# Side-chain changes in a minibinder against MutT

Target, the Actinomycetes protein annotated as DNA mismatch repair protein MutT (possibly one domain of it): MDYIAKLRALVGTMPLLLPGTSVLVSDEEGRLLLVRRAECGTWGLPGGFMEPGETLAETGVREVREETGLEVGSMALLDVFSGPEYFAVCPNGDEVHNVTAAYTAVVSSGELHIDQVEVSTAEFFPLDSLPEDLFVPERPIIERYLADSARQRAGTHLAATRARPAR

Starting minibinder, 80 residues: VEELRRAVEEIERDYDEAVANGGDKDRFERIYDRAEALGREIRAAKRNGEDISSADYYALVYDRVVMANRAFYLIYRLSA

Here is the predicted structure of the unmutated complex.
Amino acid sequence: MDYIAKLRALVGTMPLLLPGTSVLVSDEEGRLLLVRRAECGTWGLPGGFMEPGETLAETGVREVREETGLEVGSMALLDVFSGPEYFAVCPNGDEVHNVTAAYTAVVSSGELHIDQVEVSTAEFFPLDSLPEDLFVPERPIIERYLADSARQRAGTHLAATRARPAR
Amino acid sequence: VEELRRAVEEIERDYDEAVANGGDKDRFERIYDRAEALGREIRAAKRNGEDISSADYYALVYDRVVMANRAFYLIYRLSA
């Protein structure tokens, strides 16, 4: 019995505050990895809840490998997301207040290999062509990533302009 | 893009007022519906060639989705 299942056996339907990791995995073309959850059919980030003894970064690496078969590197913290906008109700009615550490990472090796248990499919999407049916608590995380990516491109243009040669 | 930013700010003000005054489920449902509709308006504006930078576009989408999700939580809580 895993940790969450043990906890539920003790506390029943009480809303839980659970830490976890979501990973914004990019490929060399800058596309974003999303997974389609078998249980609810929505697209979301690879990730899951922290297990006892893990760091949040280790949770992210493990979940990407388990769900997609991919190895990732360059794990960098984007931010920690918490609050009412990250509340979720599981298909079985369980209530979770997510505390999510979101990391950016890049594919380092492996090929997509889906075990079809939790994840029905996985796909890299161009950032301008993300699916509309995103998992609700991850929508703000994904949009934050898109905003930061766009700001970085704008900052790069500004820096290049300001670096004009001195006379 | 200032009209869309103003629309986001109106939703944010309506949400804050509703929280401060003990807003009911119906009010948060209207806020949620407005936030979702605004998301479609922002997407349509970008698609129709309005002069919106990528940075402004994603900032608008982020701000409205935060409001939609916050309203959703309160709707759910008040439905129990």

The site on the target had two main parts. A helical stretch from Val136 to Arg151 mixed nonpolar residues, such as Pro140 and Leu146, with charged ones, such as Arg139 and Glu143. Nearby, a loop carried Pro84 and Glu85, and strands presented Phe87, Val89, Glu95 and His97.

Every structure and every effect on binding described here was computed rather than measured. Each mutant was made from the current lead, the best design up to that point, and compared with it. The first lead was the starting design, which could not be placed on the target with confidence.

## 1. p.Tyr76Arg

Binder Tyr76, in helix 3, had no assignable contacts when it was changed to arginine. The mutant ranked lower and was set aside. It also lacked a reliable placement, so contacts could not explain the cost of trading a ring for a positive charge.

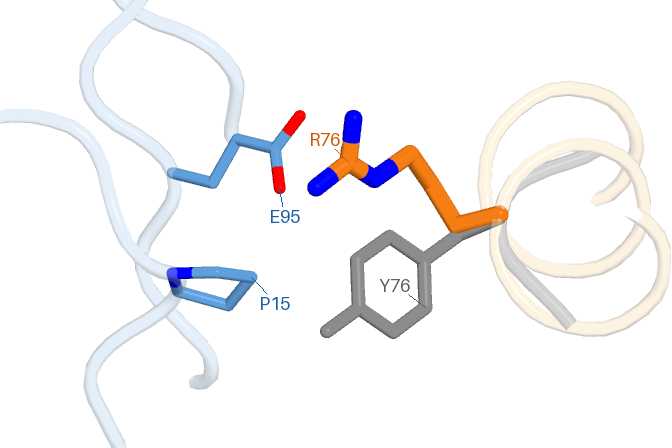
The p.Tyr76Arg change, with the old binder laid onto the new pose, the old side chain gray, the new one orange, and target Pro15 and Glu95 blue. Each close-up shows one of several predicted models, with close polar atoms joined by dashes; the text follows the consensus of the predictions, so the two can differ.

## 2. p.Ala80Gln

Ala80, the binder's C-terminal loop residue, likewise had no defined partner and became a longer, polar glutamine. Computed binding went up sharply, and this mutant became the current lead. The binder now had a defined position, with helix 3 along the site. Gln80 itself only grazed target Glu95, too little contact to explain so large a gain.

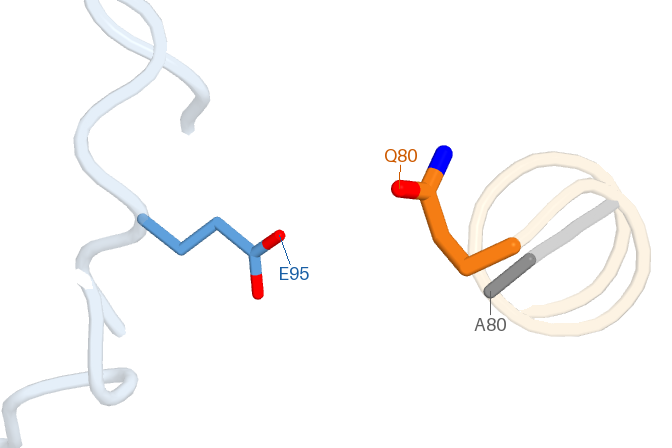
The p.Ala80Gln change beside target Glu95.

## 3. p.Val65Ala

Binder Val65, in the middle of helix 3, rested against target Arg139 and Pro140 before it was shortened to alanine. The mutant came out far behind in the prediction, so valine stayed. No dependable binding arrangement remained. Valine's branches probably filled space against the proline ring and the arginine side chain that a lone methyl group could not reach.

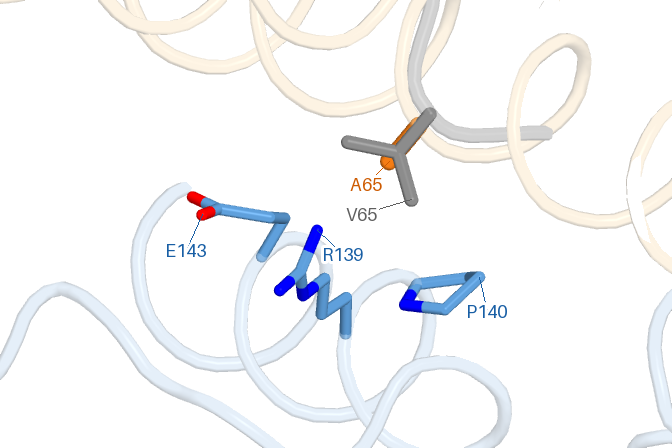
The p.Val65Ala change with target Arg139, Pro140 and Glu143.

## 4. p.Asn69Asp

Aspartate replaced binder Asn69, which lay against target Glu85 and hydrogen-bonded to the backbone of target Glu85 and Val136. Computed binding went down steeply, and the change was dropped. The binder's placement became uncertain. Aspartate has nearly the shape of asparagine, but it carries a negative charge and lacks the amide's hydrogen-bond donor. Lost backbone bonding and repulsion from Glu85 may both have contributed.

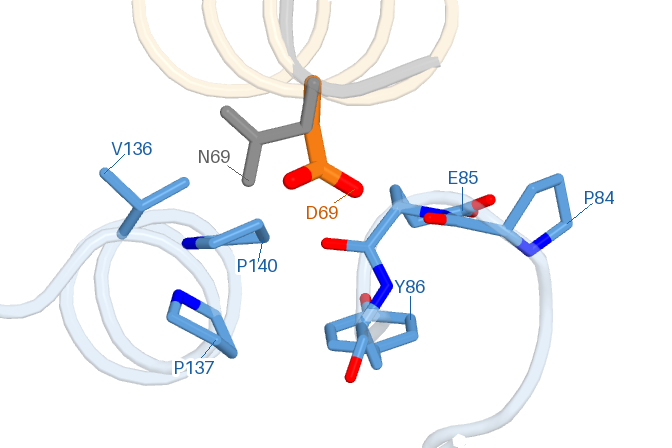
The p.Asn69Asp mutant laid onto the earlier design's pose, with target residues including Glu85 and Val136.

## 5. p.Arg70Asn

Binder Arg70 lay alongside target Glu85 and formed a salt bridge with it. With asparagine there, the mutant ranked far lower, and the current lead stood. The complex could no longer be modelled with confidence. A short, neutral amide presumably supplied neither the reach nor the charge to pair with the glutamate.

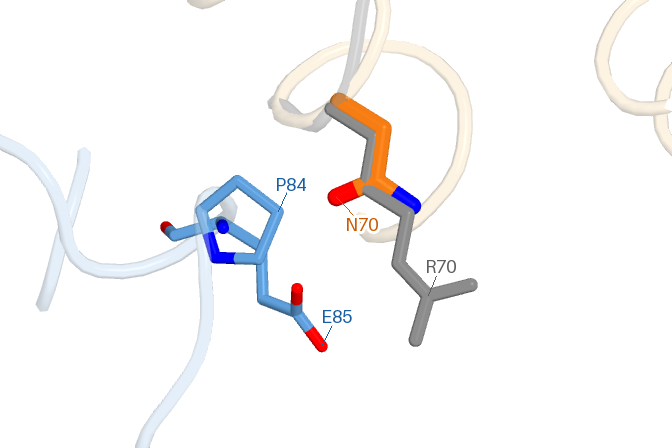
The p.Arg70Asn mutant laid onto the earlier design's pose, near target Pro84 and Glu85.

## 6. p.Val66Asn

Binder Val66, which also touched target Glu85, was changed to asparagine. This put the mutant far behind in the prediction, and valine was retained. No trustworthy pose emerged. The two residues are similar in size, so polarity was a likely cause: an amide is costly to shield from water unless it finds hydrogen-bond partners.

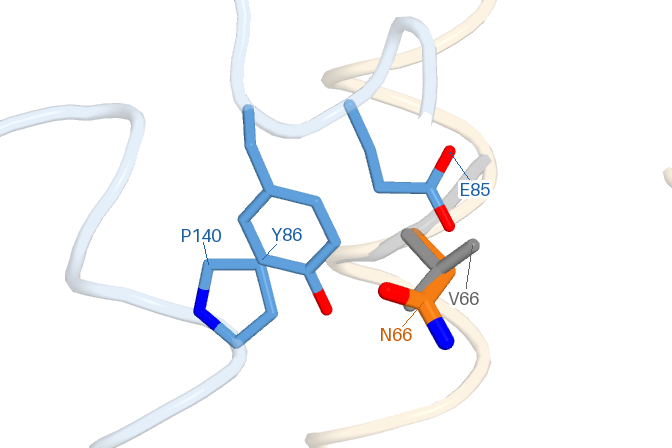
The p.Val66Asn mutant superposed on the earlier design's pose, with target Glu85, Tyr86 and Pro140.

## 7. p.Arg70Tyr

Binder Arg70, the salt-bridge partner of target Glu85, was this time exchanged for tyrosine. Computed binding fell a long way, so arginine remained. The mutant had no well-defined position on the target. A large neutral residue had now fared poorly, as had a small one, suggesting that the position depended on positive charge at the end of a flexible chain.

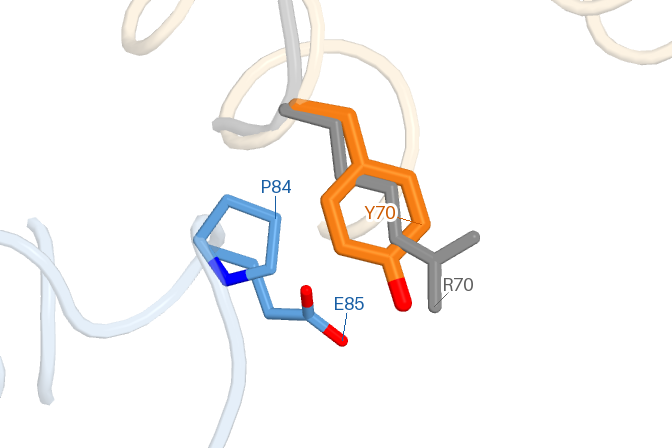
The p.Arg70Tyr mutant superposed on the earlier design's pose, with target Pro84 and Glu85.

## 8. p.Tyr58Pro

Proline replaced binder Tyr58, which sat early in helix 3 against target Leu146 and Ala147. The mutant ranked lower and was not kept. Pro58 touched the same two residues, and binder Arg77 gained a salt bridge with target Glu95. Proline probably covered the nonpolar patch less fully, and its lack of a backbone NH may have disturbed the helix.

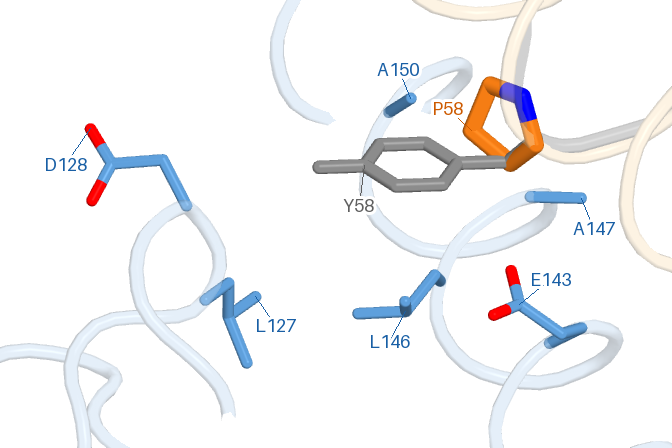
The p.Tyr58Pro change among target residues including Leu146, Ala147 and Ala150.

## 9. p.Val61Met

Binder Val61, in contact with target Glu143, became methionine. The mutant came out ahead in the prediction and became the current lead, carrying p.Val61Met + p.Ala80Gln. Met61 still met Glu143 and gained no new partner. Its longer, flexible chain may have fitted the glutamate better, and methionine generally suits a helix better than beta-branched valine does.

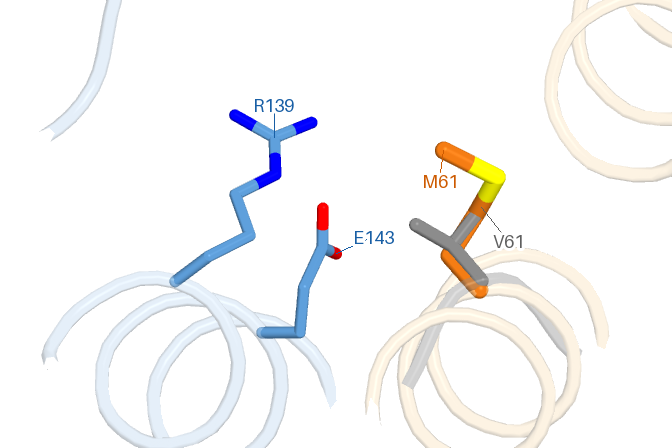
The p.Val61Met change with target Arg139 and Glu143.

## 10. p.Tyr76Val

In the current lead, binder Tyr76 lay against target Phe87, Val89 and Glu95 and hydrogen-bonded to Glu95. When it became valine, computed binding went down, so tyrosine stayed.

Val76 kept the two nonpolar partners but lost Glu95. Elsewhere, binder Glu36 gained a salt bridge with target Arg139, binder Phe72 met target Phe87, and binder Gln80 hydrogen-bonded to target Glu95. These additions apparently did not make up for tyrosine's combination of a broad ring and a polar tip.

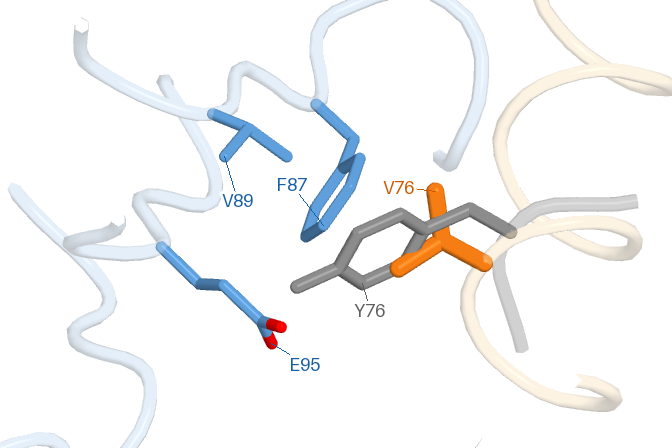
The p.Tyr76Val change with target Phe87, Val89 and Glu95.

## 11. p.Tyr62Phe

Binder Tyr62 covered target Pro140, Glu143 and Arg144, and the change to phenylalanine removed only its hydroxyl. The mutant ranked below the current lead and was discarded. Phe62 kept the same partners, so the contacts did not explain the difference. The hydroxyl may simply have suited these partly charged surroundings.

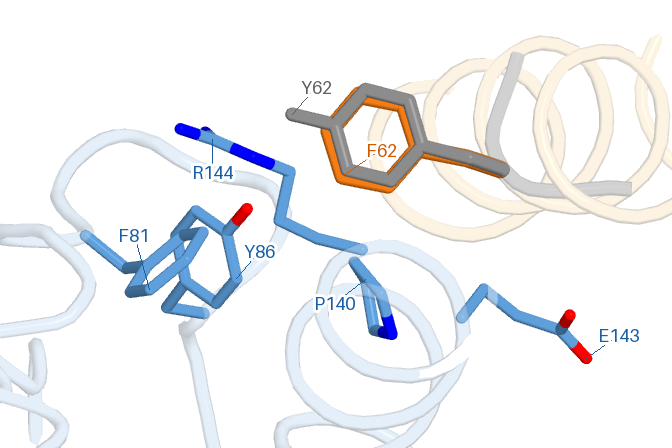
The p.Tyr62Phe change with target Phe81, Tyr86, Pro140, Glu143 and Arg144.

## 12. p.Tyr58Asp

Binder Tyr58, still resting on target Leu146 and Ala147, was changed to aspartate. The prediction put this mutant far behind, and the current lead was unchanged. Its position on the target could not be established. A small charged group was probably a poor match for the nonpolar patch, which would also explain why nonpolar proline had cost less.

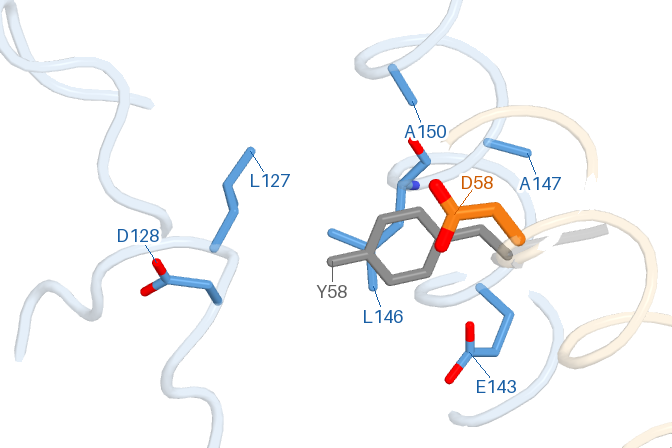
The p.Tyr58Asp change among target residues including Asp128, Glu143, Leu146 and Ala147.

## 13. p.Met61His

Histidine replaced binder Met61, which leaned on target Glu143. Computed binding went up, making this mutant, with His61 and Gln80, the current lead. His61 contacted the same glutamate. Both methionine and histidine reach further than valine and lack its beta branch, and the polar ring may additionally have been a better neighbor for a carboxylate. The contacts alone did not settle this.

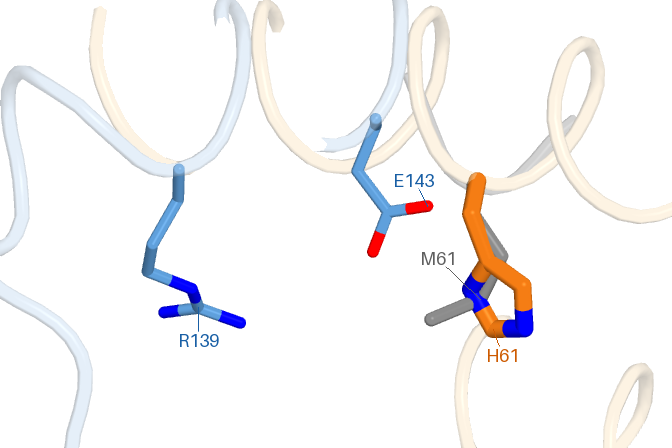
The p.Met61His change with target Arg139 and Glu143.

## 14. p.Arg64Gln

Binder Arg64, whose positive charge sat close to that of target Arg139, became neutral glutamine. The mutant came out behind in the prediction, so arginine was kept. Gln64 made no consistent contact with the target, while binder His61 gained a hydrogen bond to target Glu143. Removing a like-charge pair and adding a hydrogen bond would ordinarily be expected to help, so the contacts left this result unexplained.

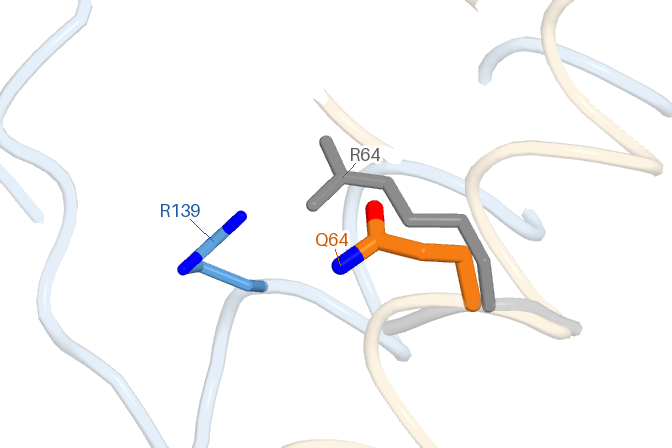
The p.Arg64Gln change beside target Arg139.

## 15. p.Tyr73Phe

Binder Tyr73, nestled against target Pro84, Phe87 and His97, was changed to phenylalanine. The mutant ranked far lower and was not carried forward. Without the hydroxyl, the binder had no reliable placement. That group may have improved the fit or polarity near His97, but no hydrogen bond had been seen, and the size of the loss was not explained.

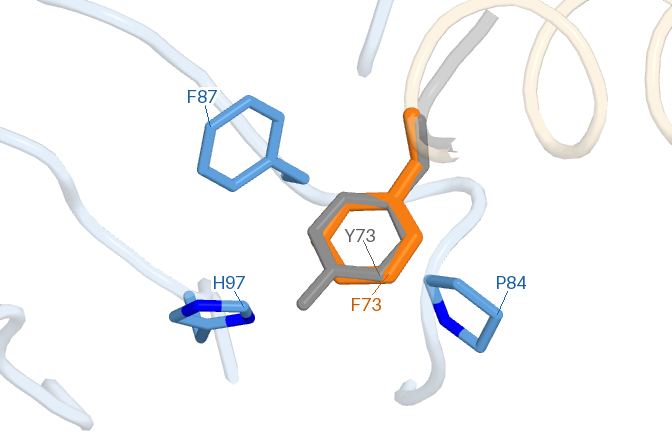
The p.Tyr73Phe change with target Pro84, Phe87 and His97.

## The final design and what the target favored

The best design was mutant 13, which differed from the start by p.Val61His + p.Ala80Gln. It ranked far higher than the starting design, and its interface was predicted with confidence.

Final sequence: VEELRRAVEEIERDYDEAVANGGDKDRFERIYDRAEALGREIRAAKRNGEDISSADYYALHYDRVVMANRAFYLIYRLSQ

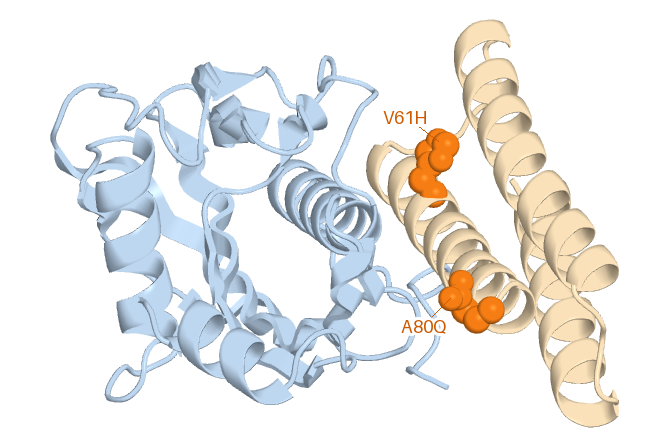
The whole final complex, with the target pale blue, the binder pale orange, and the side chains from p.Val61His + p.Ala80Gln as orange spheres.

The predictions favored a binder that laid helix 3 across both parts of the site. At the center, they preferred nonpolar valines at binder positions 65 and 66, both against target Pro140 in the final complex. Next to these, they favored the neutral amide of binder Asn69 for bonding to the target backbone, and the long, positive side chain of binder Arg70 for pairing with target Glu85.

On either side, they favored tyrosines. Binder Tyr58 and Tyr62 covered the target's helical stretch, where binder Ala55 also met target Ala150 and Arg151, while binder Tyr73 and Tyr76 covered the area around target Phe87. Histidine ranked highest of the residues tried at binder position 61, opposite target Glu143. Binder Gln80 and Arg64 were also preferred, for reasons their contacts did not reveal.

The predictions argued against shrinking binder Val65, making Val66 polar, putting aspartate at 58 or 69, or neutralizing Arg64 or Arg70. They also disfavored every replacement tried for an interface tyrosine, even those that removed only the hydroxyl.